# Side chains at a nanobody interface with Pam3 gp18

A phenylalanine on a β-strand marked this site on the target, the cyanophage baseplate Pam3 plug gp18 domain-containing protein. The binder was a 125-residue nanobody. All structures and changes in binding described here were predicted, and none was measured.

Target sequence: MNISEIPLSADNQNFAITIAGTAYRMRLVWRDAFWCLDLLNGDQTSIALSLPLLAGADLLAPYAYLNLGFSMFVNSDTEGQENPTKTDLGIYSHLYVVTE

Starting binder sequence: DVQLVESGGGLVQPGGSLRLSCAASGFTVSTNNMGWFRQAPGKEREFIGAINILTDKTYYADSEQGRFTISRDNSKNTLYLQMNSLRPEDTAVYYCAKGRNFGGRVKRISSYDYWGQGTLVTVSS

Predicted complex (target, then binder):
């Protein structure tokens, strides 16, 4: 089992990432009350769109049937705070990938 | 089969110390969120502390910070709770628990899917 942080900033962003040897693309967009993540294949076809960055469960739980081989979780450095805020993403709140 | 077995409870005088153990089987302590809770007679089960595996940090209830220490021994697949400066109000059944996933809500009872039977701690002179 490996746990890795995806380095983020508190900005809308679009980047390529390799997870367990497979290329993906991620987009982060702030949408009124929370951050949303789009996960795409390396060829930019969609895997999962508008995943809300909510604490407490695997972000990819609705897509378990795809057998992607990883899960994603958010966690805040601030005890009691649940979800990333507009200004703390990548600073005091973090996105983690768990493989295996 | 996931199992958790608490031990080390007993009678201790106020101001004393006690070390509780939680022997785990069916999963690996070092790769899961783990928590300690307690329940006094007539009260709800309350959070004491937890290890969050995502952050690799230990979190404690505000009222217990500084007196209690959570640790683990990976070679024995065992979680520990070191309790110091014990008071009569610490009298309770103490439970260890395994997190249901890697979620970060480690203070919530609903974040745990397996529990031990508990070990009784009595603080009295």
């Amino acid at each position: 089992m490996n746990i890795s942080e995806i380095p983020l900033s508190a900005d809308n962003q679009n980047f390529a990432i390799t997870i367990a040897g497979t290329a993906y693309r991620m987009r982060l967009v702030w949408r009124d009350a929370f951050w949303c993540l789009d996960l795409l294949n390396g060829d930019q076809t969609s895997i999962a769109l508008s995943l809300p960055l909510l604490a407490g469960a695997d972000l990819l739980a609705p897509y378990a049937y795809l057998n992607l081989g990883f899960s994603m979780f958010v966690n805040s450095d601030t005890e009691g705070q649940e979800n990333p805020t507009k200004t703390d993403l990548g600073i005091y709140s973090h996105l983690y990938v768990v493989t295996e | 089969d996931v199992q958790l077995v608490e031990s080390g409870g007993g009678l201790v005088q106020p101001g004393g110390s006690l070390r509780l153990s939680c022997a785990a089987s069916g999963f690996t302590v070092s790769t899961n969120n783990m928590g300690w809770f307690r329940q006094a007679p007539g009260k709800e089960r309350e959070f004491i502390g937890a290890i969050n595996i995502l952050t690799d940090k230990t979190y404690y209830a505000d009222s217990e910070q500084g007196r209690f220490t959570i640790s683990r021994d990976n070679s024995k697949n065992t979680l520990y709770l070191q309790m110091n400066s014990l008071r009569p109000e610490d009298t309770a059944v103490y439970y260890c628990a395994k997190g249901r996933n890697f979620g970060g809500r480690v203070k919530r009872i609903s974040s745990y899917d397996y529990w031990g039977q508990g070990t009784l701690v009595t603080v009295s002179s």

Numbering runs sequentially along each chain, not by an antibody scheme. That phenylalanine, target F73, initially met binder L54 from CDR2 and N101 and F102 from CDR3. Binder R105, K107 and R108 faced a target loop carrying E79 and E82. Each variant was made from the baseline, the best binder up to that point.

## 1. F102L and K107R

F102L with K107R was expected to raise affinity greatly. In CDR3, F102 had touched target M1, F73 and V98, whereas the smaller leucine met only F73. R107 kept the lysine's salt bridge to target E79.

Neighbouring contacts shifted. Binder N101 moved from target F73 to G56 and A57, binder G103 gained a backbone hydrogen bond with G56, and binder T55 eased off target N75. Leucine may have let the loop settle, although neither change was tested alone. This variant became the baseline.

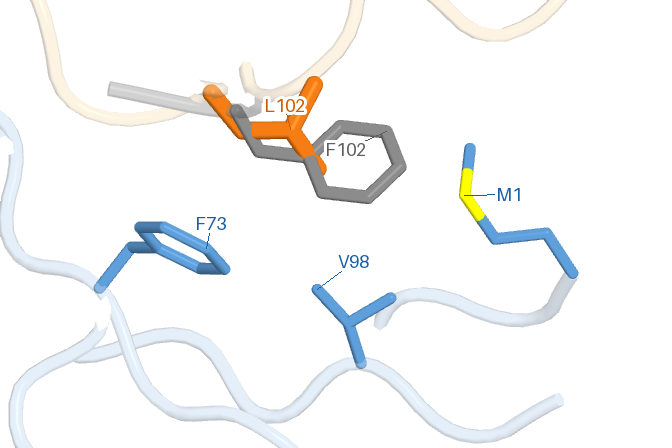
F102L beside target M1, F73 and V98, with the old side chain gray, the new one orange and target residues blue. Each close-up shows one of several predicted models, with close polar atoms joined by dashes; the text goes by what most predictions agree on, which may be fewer bonds.

## 2. L54Y and L102V

Against the baseline, the L54Y and L102V variant lost heavily on predicted affinity. Both leucines had rested on target F73, with L54 also reaching Y96. No reliable binding arrangement emerged, so crowding by tyrosine and poor reach by valine remained conjectures.

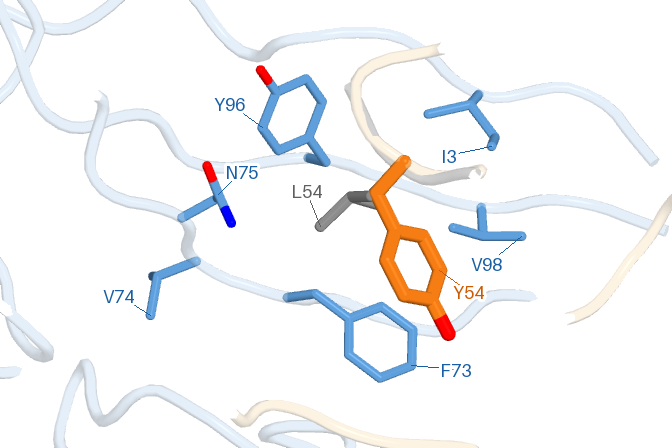
L54Y, overlaid on the earlier pose, near target I3, F73 and Y96.

## 3. N101T and R105K

The changes N101T and R105K left predicted binding about the same. Threonine stayed against target A57 and hydrogen-bonded to the G56 backbone. R105 had bonded to the backbone of target S76 and T78 and paired with E79, while lysine bonded to the target Q81 backbone instead. The new contacts may have offset the losses, and the baseline was kept.

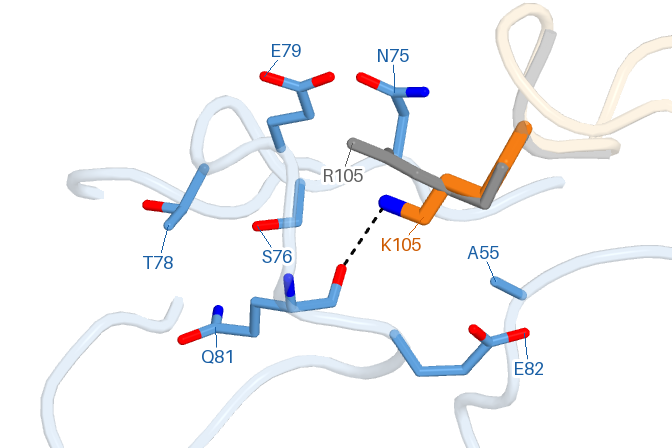
R105K near target S76, T78, E79 and Q81.

## 4. R107I and R108K

R107I with R108K was expected to lower affinity. Isoleucine still lay against target E79 but had no charge to pair with it, and binder R105 also lost its bridge to E79. K108 preserved the salt bridge to target E82 without arginine's packing. Lost charge pairing at E79 was a plausible cause.

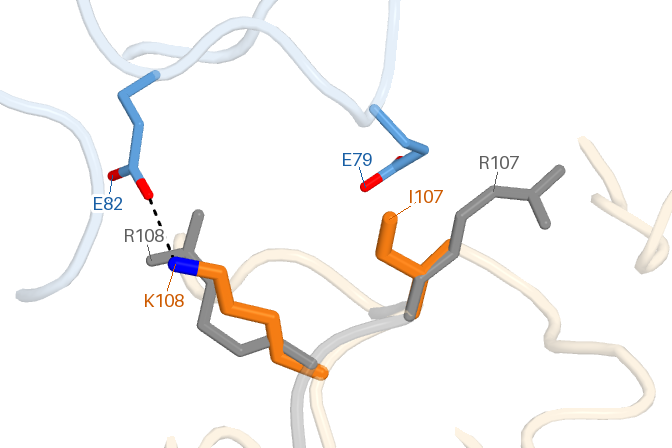
R107I and R108K with target E79 and E82.

## 5. R105S and R108H

The R105S and R108H variant fell behind the baseline on modelled affinity. The arginines had engaged target S76, T78, E79 and E82, but neither shorter replacement held a lasting contact. CDR3 probably lost part of its grip on that loop with nothing in exchange.

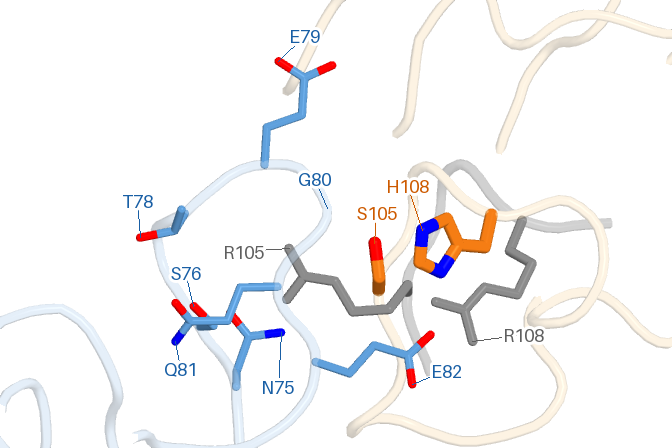
R105S and R108H near target S76, T78, E79 and E82.

## 6. L102I and R107K

With L102I and R107K, the computed outcome was a decline in binding. Isoleucine kept target F73 and added V98, yet binder N101 came off target G56 and A57. K107 touched target E79 without the salt bridge. Extra hydrophobic contact evidently did not make up for the other effects.

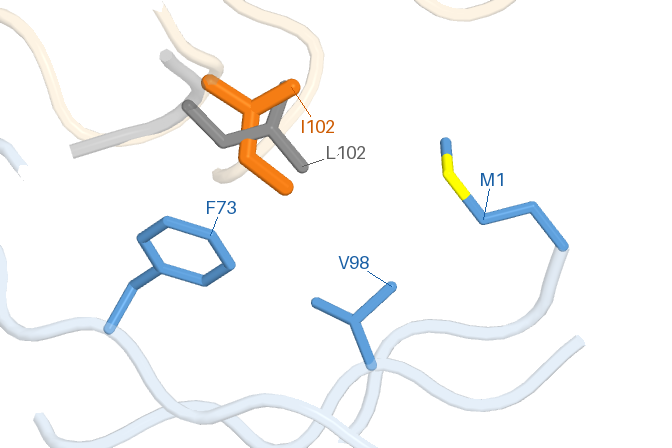
L102I beside target M1, F73 and V98.

## 7. L102V and G104Y

L102V with G104Y was expected to lower affinity sharply. Valine retained target F73, and tyrosine leaned on target G56, which glycine had only grazed. Binder T55 gained contact with target N75, but binder N101 left target G56 and A57, and binder R105 lost its bridge to target E79. Branching at 102 or bulk at 104 may have distorted CDR3.

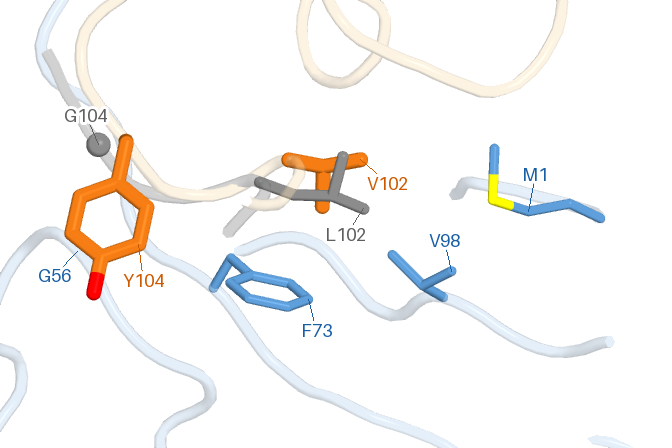
L102V and G104Y with target M1, G56, F73 and V98.

## 8. L54M and L102W

Against the baseline, the L54M and L102W variant lost by a wide margin on predicted affinity. Flexible methionine and bulky tryptophan replaced the leucines on target F73, and the binder could not be placed with confidence. Both replacements were hydrophobic, suggesting that shape mattered too.

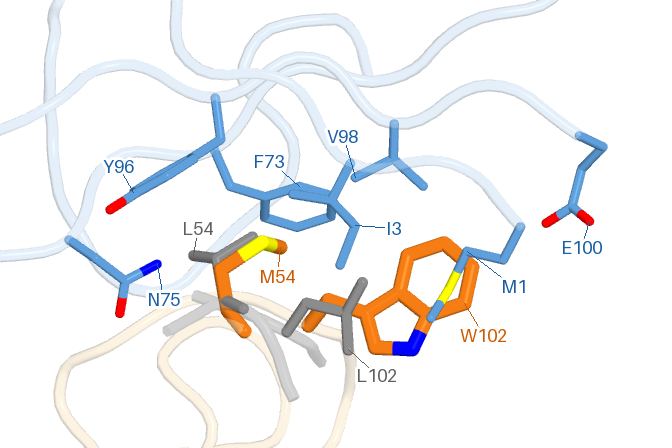
L54M and L102W near target I3, F73, Y96 and V98.

## 9. I53M and R107N

The changes I53M and R107N brought a steep decline in predicted binding. I53 in CDR2 had only brushed target M1 and I3, while R107 had paired with target E79. Short, neutral asparagine could not supply that salt bridge, but the modelled complex was too uncertain to establish a cause.

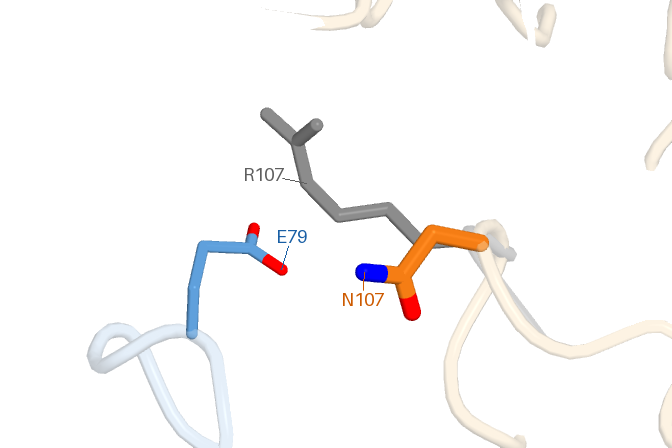
R107N, overlaid on the earlier pose, with target E79.

## 10. N52D and T55V

N52D with T55V, both in CDR2, was expected to lower affinity. Aspartate lost asparagine's faint contact with target N75, while valine, like threonine, skimmed target N75 and Y96. In CDR3, N101 lost target G56 and R105 lost its bridge to target E79. The small local differences did not readily explain the result.

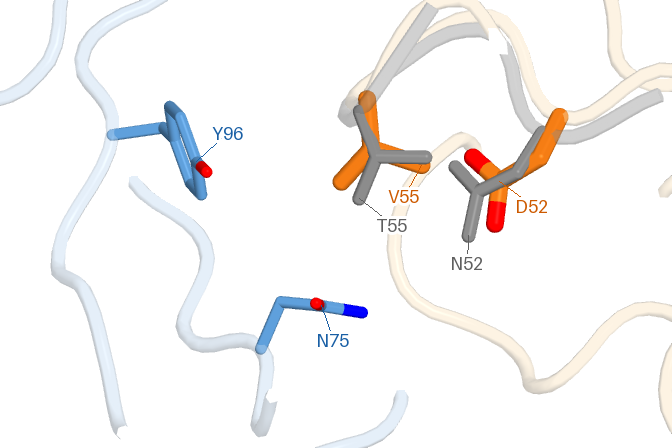
N52D and T55V beside target N75 and Y96.

## 11. Y59H and L102V

The Y59H and L102V variant trailed the baseline on computed affinity. Histidine in CDR2 hydrogen-bonded to target E79, where tyrosine had no stable partner, and valine still met target F73. However, binder N101 moved from target G56 and A57 back to F73, while binder R105 lost its bond to target S76 and gained a bridge to E82. Again, a β-branched residue at 102 accompanied a displaced N101.

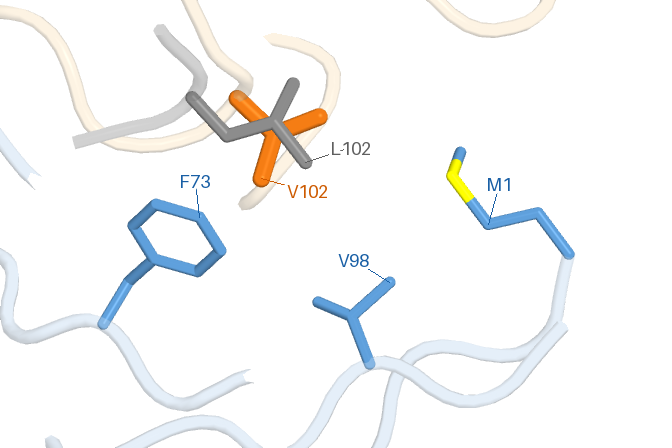
L102V beside target M1, F73 and V98.

## 12. R105E and R108Y

With R105E and R108Y, predicted binding was essentially unchanged. The arginines' salt bridges to target E79 and E82 disappeared, and E105 only grazed that loop. Tyrosine, however, lay against target G80 and hydrogen-bonded to its backbone, which may have compensated. Positive charge at these positions thus appeared replaceable. The baseline stayed.

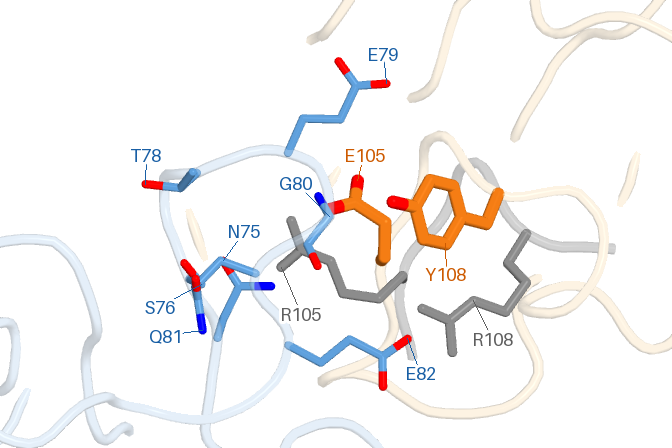
R105E and R108Y near target T78, E79, G80 and E82.

## 13. L102I and R105S

L102I with R105S was expected to lower affinity greatly. Isoleucine altered the shape presented to target F73, and serine lacked arginine's reach toward target S76, T78 and E79. Without a dependable structure, their contributions could not be traced.

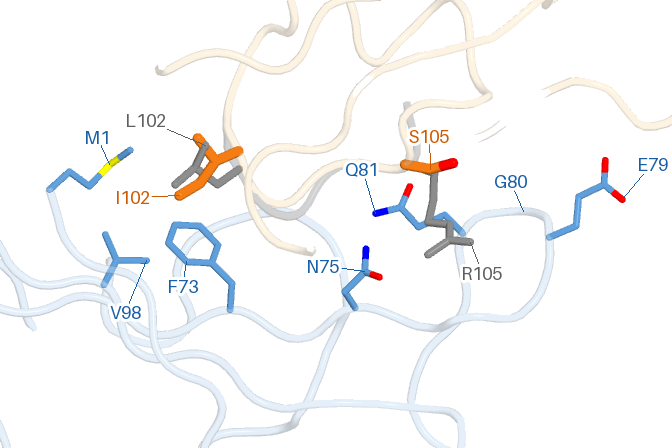
L102I and R105S with target F73, E79 and V98.

## 14. L102F and R108H

Against the baseline, the L102F and R108H variant lost heavily on modelled affinity. It restored the starting phenylalanine in place of the leucine on target F73 and removed the arginine paired with target E82. Its binding geometry was unresolved, but the result fitted a preference for leucine at 102.

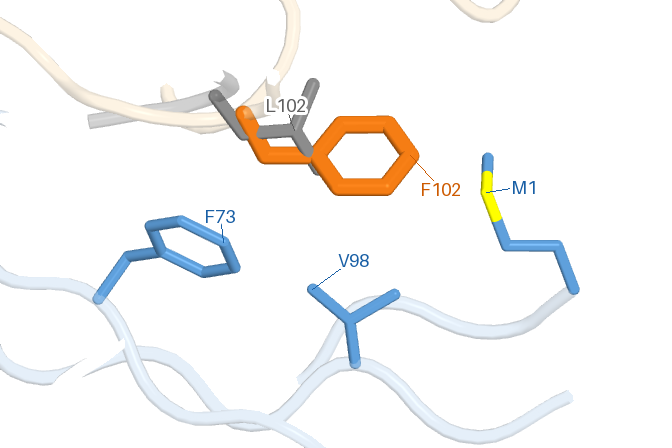
L102F beside target M1, F73 and V98.

## 15. R105F and R108E

The changes R105F and R108E gave a decline in predicted binding. Phenylalanine exchanged arginine's polar bonds for packing against target A55 and Q81. E108 found no lasting partner, perhaps repelled by target E82. Binder T55 gained target N75, but binder N101 again lost target G56 and A57.

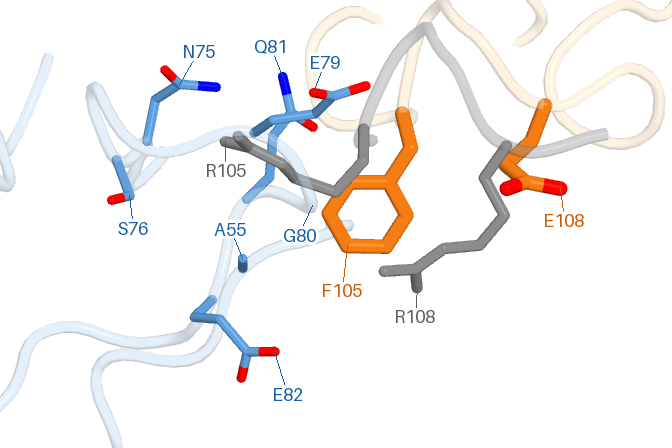
R105F and R108E near target A55, E79, Q81 and E82.

## 16. Y59L and G103T

Y59L with G103T was expected to lower affinity sharply. Y59 had made no persistent target contact, whereas G103 had bonded backbone to backbone with target G56. Threonine may have obstructed that close approach, though no trustworthy placement was available to confirm it.

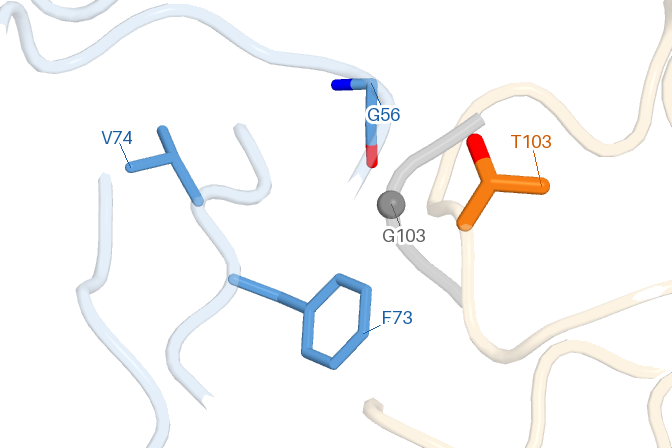
G103T near target G56, F73 and V74.

## 17. T31R and I53V

Against the baseline, the T31R and I53V variant won on predicted affinity. In CDR1, arginine kept threonine's contact with target M1 and added a salt bridge to target E100. Valine, like isoleucine, only brushed target M1 and I3. The new charge pair was the likelier explanation, although it was not tested separately. Both changes were kept.

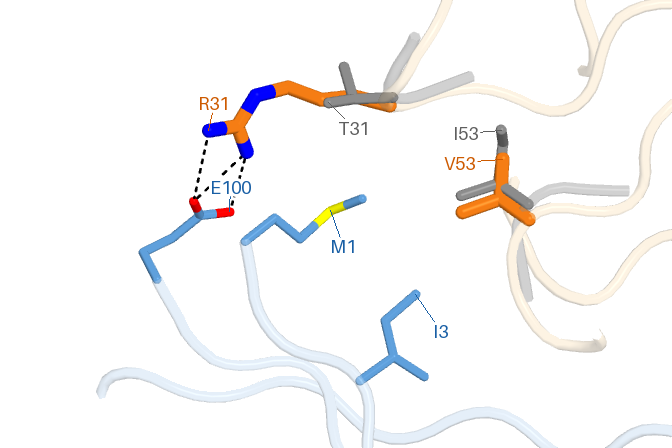
T31R and I53V with target M1, I3 and E100.

## What the predictions favored

The best design carried T31R, I53V, F102L and K107R. Its predicted binding was far better than that of the start, and its interface was modelled with confidence.

Final binder sequence: DVQLVESGGGLVQPGGSLRLSCAASGFTVSRNNMGWFRQAPGKEREFIGAINVLTDKTYYADSEQGRFTISRDNSKNTLYLQMNSLRPEDTAVYYCAKGRNLGGRVRRISSYDYWGQGTLVTVSS

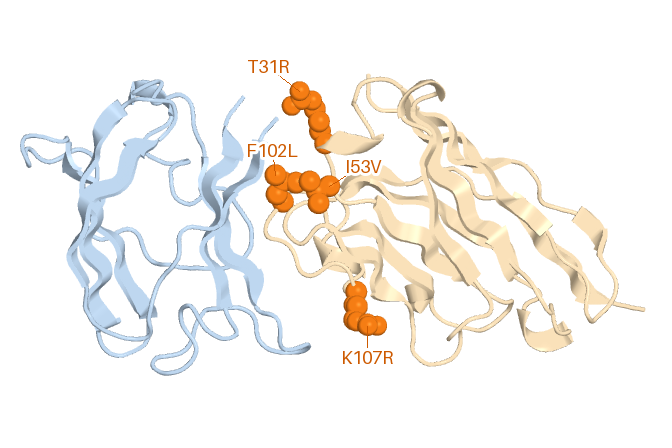
The final complex, with the target pale blue, the binder pale orange and side chains that differ from the start as orange spheres.

Because changes came in pairs, preferences at single positions remained inferences. On the hydrophobic strands, the predictions favored leucine at binder 54, against target I3, F73 and Y96, and leucine at 102, against F73. Beside these, they favored a small polar residue at binder 101, asparagine or threonine, and glycines at 103 and 104, keeping CDR3 close to target G56 and A57.

Toward the target's acidic residues, they favored arginine at binder 107 for E79 and at 31 for E100. Arginines also suited 105 and 108, although alternatives tied when the variant made new hydrogen bonds to the target backbone. The choices to avoid were β-branched or aromatic residues at 102, larger side chains in place of the glycines at 103 and 104, and changes that gave up contact with the target's acidic loop without replacing it.